The binder covered a patch on a GNAT family acetyltransferase where loops presented phenylalanine and proline rings, bordered by acidic and basic side chains.

Target sequence: MRKPKGNSVRIVRLSTSNDEAIRLLQEYYEAVCVVQRDTPEAIQGIIDDPFSAVWLAYLEEKAVGCVVLRKLASIPFAGECKRLYVQPAARGNGIANNLLEVQEDFARTKGLRWIYLDSYDDLKAAIALYLQRGYVSCARYNDNPQATVFLRKYIGSRS

Starting minibinder, 70 residues: GPTPEQRRMLAEFRRLAARITAAAREEESEDRADIARLAGVHLGEIEENLAGLTRKKLEAYIRFLEIALQ

The predicted pose of the binder on its target:
């Protein structure tokens, strides 16, 4: 019997880069065929930025997923969702949705009003999830030559 | 405790926060008022851990308000 998501999945915001994060990012780069990969210095820079963050998701004490929020310099009050990844064996447990929820809550608390992302057509499951979470299409906002889909979500608070 | 540079950067953040608060009232802007509230939250974060904040982290807080005032 599967435990409730809140009891079986633990999401941790990193205070420093670690081997688990590096390994999951490498898996993401290979799975998505990413050309522009993050250096260790860039990852630590994201962790150190108060408007950016890296999260790991743990299932049964094993790191099985990640997501990055990077503050966009080019768009005021906006962050960029990057590197959303869950290991194939861990899928079906709502982990990707939980990672996006924590990322959105963090971004809103820090005063960001938008989260942007790019993707490409073949990533159908990820795109479906973004749309379910209220992302909508937007114009190209970056120079990523691999991207064919651009989405954003307004996360500004009214309360 | 906090270094002289950390204290100087906190003072700069406070000046920017005061400016955004004043702008929010003068303009009667909902967006400006929200940013002014967030500046208060950020100020609390800075004050609680000033000695542990690097120059880069303090610059990020300051830059956020600088952009908001443009």
């Amino acid at each position: 019997m599967r435990k409730p998501k809140g009891n079986s999945v633990r999401i941790v915001r990193l205070s420093t880069s670690n081997d688990e994060a590096i390994r999951l990012l490498q898996e993401y780069y290979e799975a998505v065929c990413v050309v522009q990969r993050d250096t260790p210095e860039a990852i630590q820079g994201i962790i150190d930025d108060p408007f950016s963050a890296v999260w790991l998701a743990y299932l049964e004490e094993k790191a099985v997923g990640c997501v990055v929020l990077r503050k966009l310099a080019s768009i005021p009050f906006a962050g960029e969702c990057k590197r959303l990844y869950v290991q194939p064996a861990a899928r079906g447990n709502g982990i990707a949705n939980n990672l996006l929820e924590v990322q959105e809550d963090f971004a809103r608390t820090k005063g960001l009003r938008w989260i942007y992302l790019d993707s490409y057509d073949d990533l159908k499951a990820a795109i479906a999830l973004y749309l379910q979470r209220g992302y909508v299409s937007c114009a190209r906002y970056n120079d990523n030559p691999q991207a064919t889909v651009f989405l954003r979500k307004y996360i500004g608070s009214r309360s | 405790g906090p270094t002289p540079e950390q204290r100087r950067m906190l003072a700069e953040f406070r000046r920017l926060a005061a400016r955004i608060t004043a702008a929010a009232r003068e303009e009667e802007s909902e967006d400006r008022a929200d940013i002014a509230r967030l500046a208060g939250v950020h100020l609390g974060e800075i004050e609680e851990n000033l000695a542990g904040l690097t120059r880069k982290k303090l610059e990020a807080y300051i830059r956020f308000l600088e952009i908001a005032l443009q």

The binder's second and third helices lay over target P50, F51, F77 and G111, while binder D31 and E45 formed salt bridges with target R113 and K110, respectively. All structures and outcomes here are computed predictions, untested by experiment. Each mutant was compared with the parent sequence, meaning the best design up to that point.

## Mutant 1

With D to T at position 31, F to Y at position 64 and A to E at position 68, the binder was predicted to underperform the parent sequence. It could not be placed reliably on the target. Threonine lacked the charge that had paired with target R113, while the other changes put polar groups where the binder had met target F77. Any of these could have been costly.

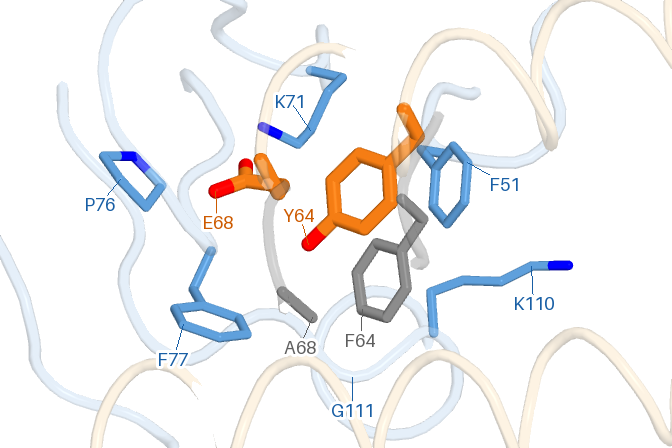
F to Y at position 64 and A to E at position 68, with old side chains gray, new ones orange and target residues, including F51, F77 and G111, blue. Each close-up shows one of several predicted models, with close polar atoms joined by dashes; the description keeps to bonds found in a majority of the models.

## Mutant 2

After I to Y at position 35 and F to W at position 64, predicted affinity stayed flat, and neither change was kept. Binder Y35 retained target F77 and also reached R113, while W64 held target F51 and F77 but lost G111. Binder D34 gained a salt bridge to target R113. Larger aromatic rings apparently fitted without adding much.

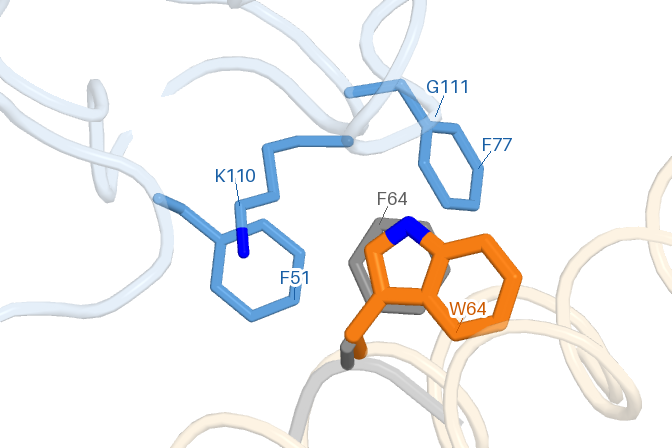
F to W at position 64, beside target F51, F77 and G111.

## Mutant 3

As long as it carried Y to L at position 61 and A to M at position 68, the binder was expected to bind less well than the parent sequence. No dependable complex emerged. Binder Y61 had rested on target P50 and F51, and leucine may have matched those rings poorly. Methionine also needed more room than alanine beside target F77.

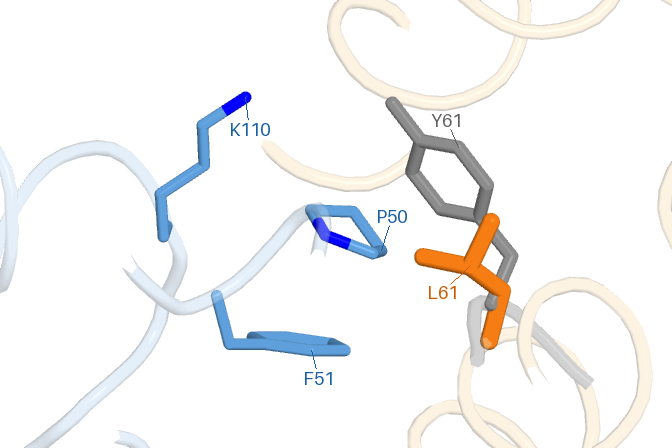
Y to L at position 61, beside target P50, F51 and K110.

## Mutant 4

For I to Q at position 35 and Y to V at position 61, the verdict was worse predicted binding. The binder's placement was uncertain. Glutamine made a position facing target F77 polar, and valine, which is short and a poor helix former, may have failed to reach target P50 and F51.

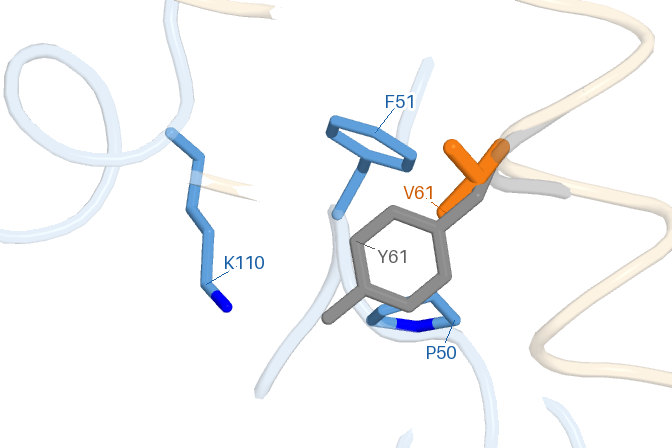
Y to V at position 61, laid onto the parent's pose near target P50 and F51.

## Mutant 5

Assessed with I to L at position 35, Y to R at position 61 and A to Q at position 68, the binder was predicted to perform like the parent sequence, which was retained. Binder L35 had no lasting contact, and R61 kept target P50 but lost F51 and sat near the like-charged K110. The salt bridge from binder D31 also disappeared. Gains may have offset these losses: binder Q68 touched target F77 and hydrogen-bonded to R113, and binder F64 reached target K71 and L112.

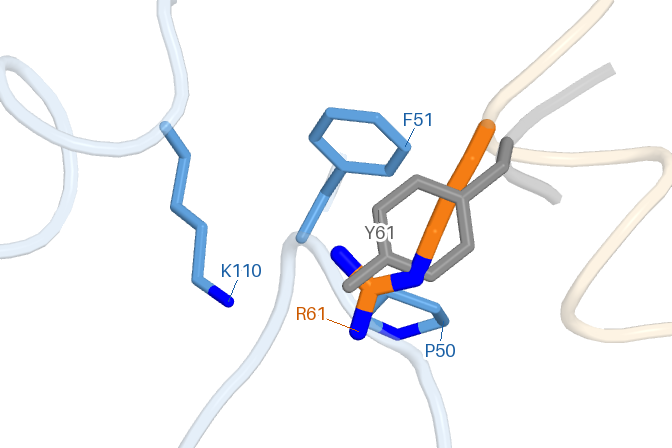
Y to R at position 61, beside target P50, F51 and K110.

## Mutant 6

With L to N at position 38 and K to F at position 57, predicted affinity went down. No clear binding mode was found. Binder L38 had covered target G111, whose lack of a side chain lets a nonpolar group approach closely, and asparagine probably suited that spot less. Replacing binder K57 also removed a positive charge beside target D48.

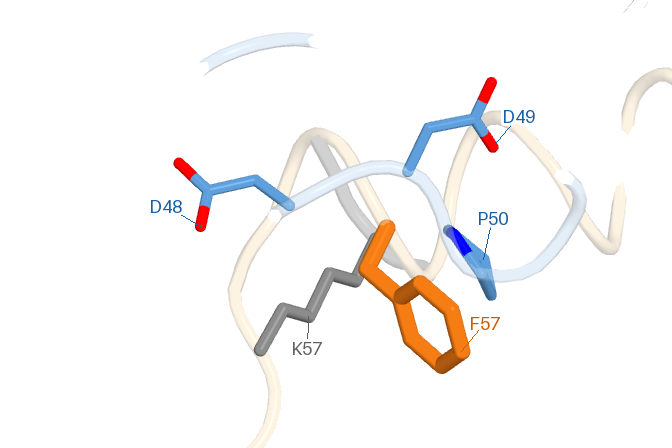
K to F at position 57, laid onto the parent's pose near target D48, D49 and P50.

## Mutant 7

When L to F at position 38 and Y to I at position 61 were included, the binder was expected to trail the parent sequence. Its contacts could not be assigned. A rigid ring may have crowded target G111, or branched isoleucine may have covered target P50 and F51 less well than tyrosine had.

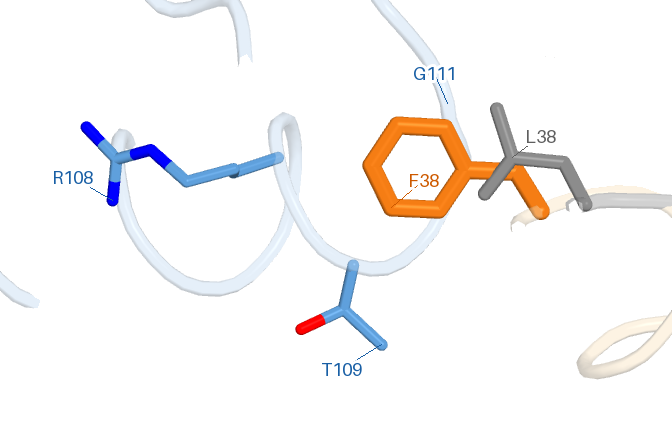
L to F at position 38, beside target R108, T109 and G111.

## Mutant 8

The verdict on L to S at position 38, H to I at position 42 and Y to W at position 61 was that modelled binding worsened. The complex was poorly defined. Binder H42 had hydrogen-bonded to the backbone of target K110, which an isoleucine side chain cannot do. Serine offered less cover for target G111, and tryptophan added bulk at target P50, so the cause remained open.

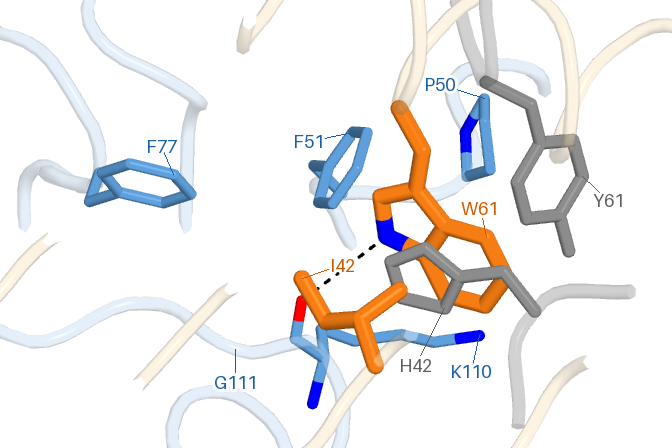
Y to W at position 61 and H to I at position 42, beside target P50, F51 and K110.

## Mutant 9

Assessed with D to W at position 31, I to L at position 35 and A to H at position 60, the binder fell short of the parent sequence in the prediction. It found no convincing position. Tryptophan could not form the salt bridge to target R113, and histidine may have been too large where binder A60 had fitted against target P50 and F51.

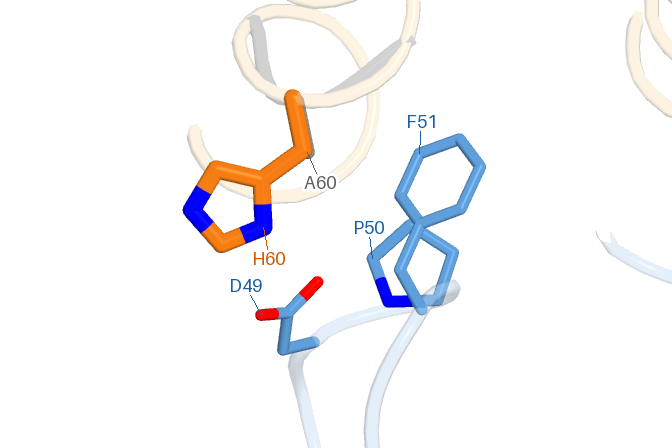
A to H at position 60, laid onto the parent's pose near target D49, P50 and F51.

## Mutant 10

Following D to E at position 31, K to W at position 57 and F to M at position 64, computed affinity dropped. No trustworthy arrangement resulted. Glutamate preserved the negative charge, so the likelier costs were losing the lysine beside target D48 and the ring that had spanned target F51, F77 and G111.

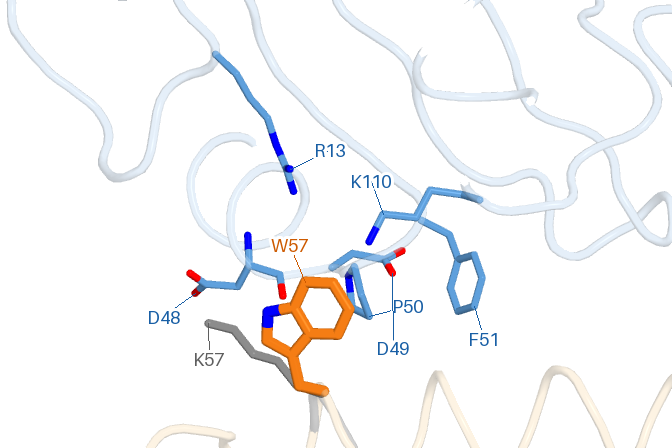
K to W at position 57, laid onto the parent's pose near target D48, D49 and P50.

## Mutant 11

As long as D to E at position 34 and I to D at position 67 were included, the binder was predicted to outbind the parent sequence, and both were carried forward. Binder D34 had only grazed target R113, and E34 had no regular partner. Binder D67 lay against target P76 as isoleucine had, while binder H42 gained packing against target K110. These small differences did not clearly explain the gain.

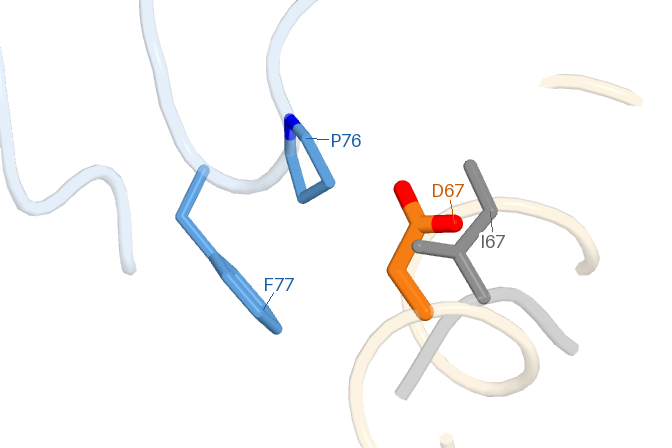
I to D at position 67, beside target P76 and F77.

## Mutant 12

For H to Y at position 42 and A to S at position 60, the verdict was improved predicted binding, and this mutant became the parent sequence. Binder Y42 kept the contact with target F51 and the hydrogen bond to the K110 backbone, though it no longer packed against K110. Binder S60 still fitted against target P50 and F51 and added a hydrogen bond to D49.

Together, the larger ring and the small polar side chain may have outweighed losses elsewhere: binder L38 left target G111, and binder E45 lost its salt bridge.

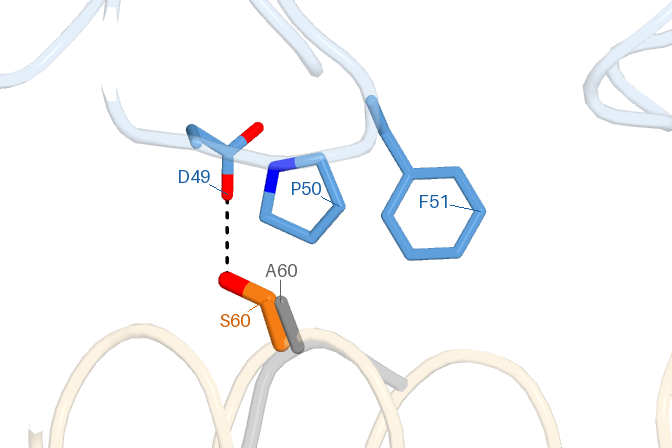
A to S at position 60, beside target D49, P50 and F51.

## Mutant 13

With A to R at position 23 and D to E at position 31, the binder was predicted to match the parent sequence, so neither was adopted. Position 23, on the first helix, had no persistent target contact before or after. Binder D31 only brushed target R113 in this parent, whereas the longer E31 packed against it and formed a salt bridge. Such pairs often add little when water competes for both charges.

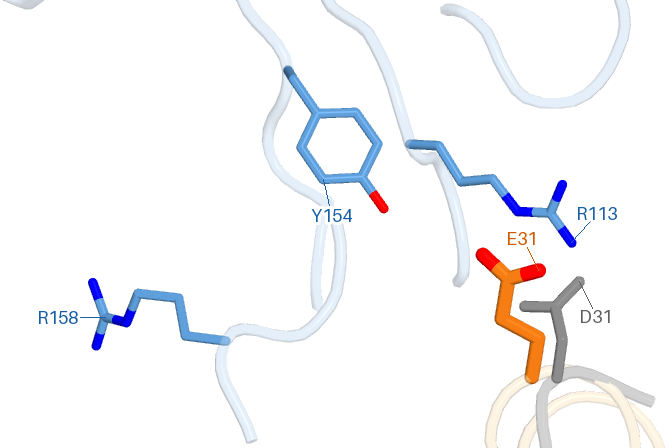
D to E at position 31, beside target R113, Y154 and R158.

## Mutant 14

After D to Y at position 31 and D to M at position 67, predicted affinity fell sharply. The mutant had no well-defined orientation on the target. Binder D31 had been near target R113, and binder D67 had touched target P76 and F77. Removing both acids may have weakened attraction to the basic residues around the site.

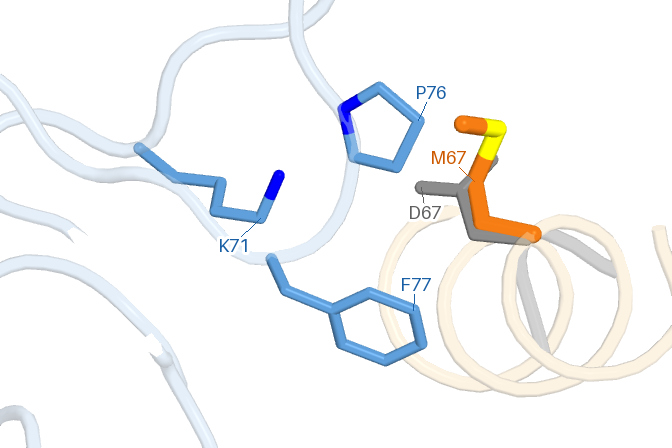
D to M at position 67, laid onto the parent's pose near target K71, P76 and F77.

## Mutant 15

Provided it carried L to F at position 16, E to P at position 30 and A to L at position 68, the binder was expected to far outbind the parent sequence, which it replaced. Binder L68 met target F77 as alanine had, but with more nonpolar surface to offer. Neither F16 nor P30 of the binder held a target contact, although proline may have stiffened its loop.

Binder R37 gained a hydrogen bond to the backbone of target T109, and binder L38 settled onto target K110 and G111. Meanwhile, binder S60 lost its bond to target D49, and binder D67 left target P76. No single change could be credited.

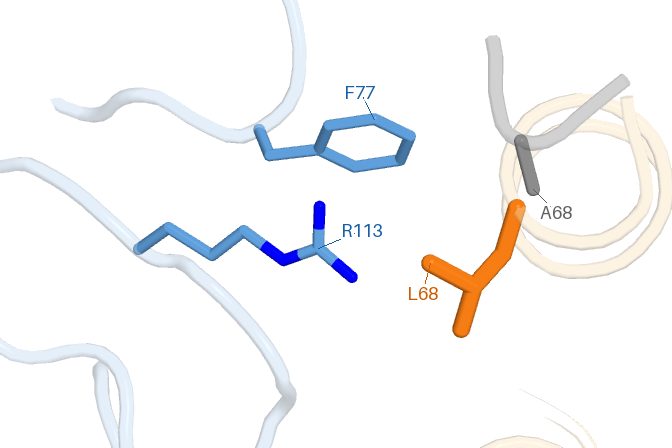
A to L at position 68, beside target F77 and R113.

## Mutant 16

The verdict on P to W at position 30, Y to I at position 42 and F to V at position 64 was far worse predicted binding. No credible complex was obtained. Binder F64 had nestled among target F51, K71, F77, G111 and L112, a space valine was probably too small to fill. Isoleucine also lacked tyrosine's hydroxyl for bonding to the backbone of target K110, and any stiffening from proline was gone.

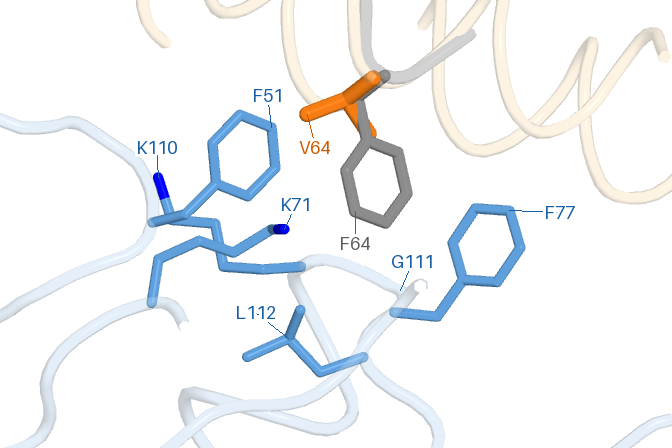
F to V at position 64, laid onto the parent's pose among target F51, K71, F77 and L112.

## Mutant 17

Assessed with D to E at position 31, L to V at position 38 and F to R at position 64, the binder was predicted to underperform the parent sequence by a wide margin. Its position was unresolved. Arginine would have brought a positive charge into a largely nonpolar pocket beside target K71, and valine had less reach toward target K110 and G111. Binder E31, tolerated in mutant 13, was a less likely cause.

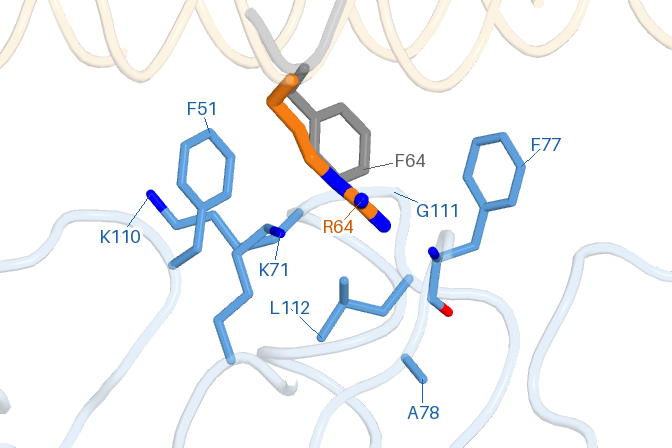
F to R at position 64, among target F51, K71, F77 and L112.

## What the target wanted

The best design overall was mutant 15, which included the changes from mutants 11 and 12 and was predicted to bind far better than the starting design.

Final sequence: GPTPEQRRMLAEFRRFAARITAAAREEESPDRAEIARLAGVYLGEIEENLAGLTRKKLESYIRFLEDLLQ

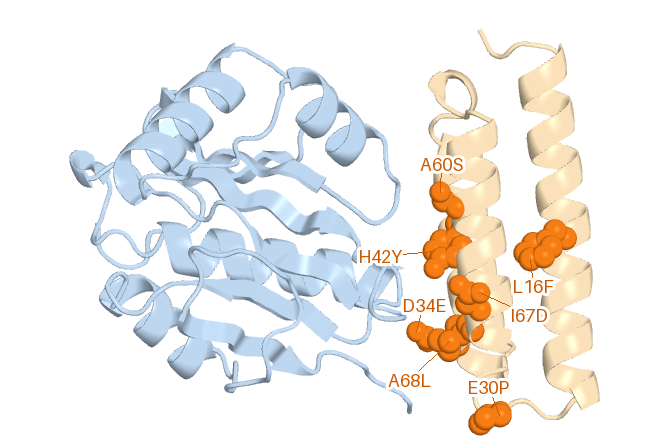
The whole final complex, with the target pale blue, the binder pale orange and side chains that differ from the start as orange spheres.

The predictions favored an aromatic center on the binder: F64 between target F51 and F77, Y61 over target P50 and F51, and Y42 touching target F51 while hydrogen-bonding to the K110 backbone. Around it, they favored leucine at position 38 over target G111, leucine at position 68 against target F77, and a small residue such as serine at position 60.

At the rim, the preferred design was charged. Binder D31 and E45 paired with target R113 and K110, binder K57 lay by target D48, binder R37 bonded to the backbone of target T109, and binder D67 bordered target F77.

The predictions argued against nonaromatic residues at position 64, aliphatic ones at position 61, isoleucine at position 42, bulky rings at positions 57 and 60, uncharged residues at position 31, and replacing L38. Because every mutant combined changes, each of these preferences remained an inference.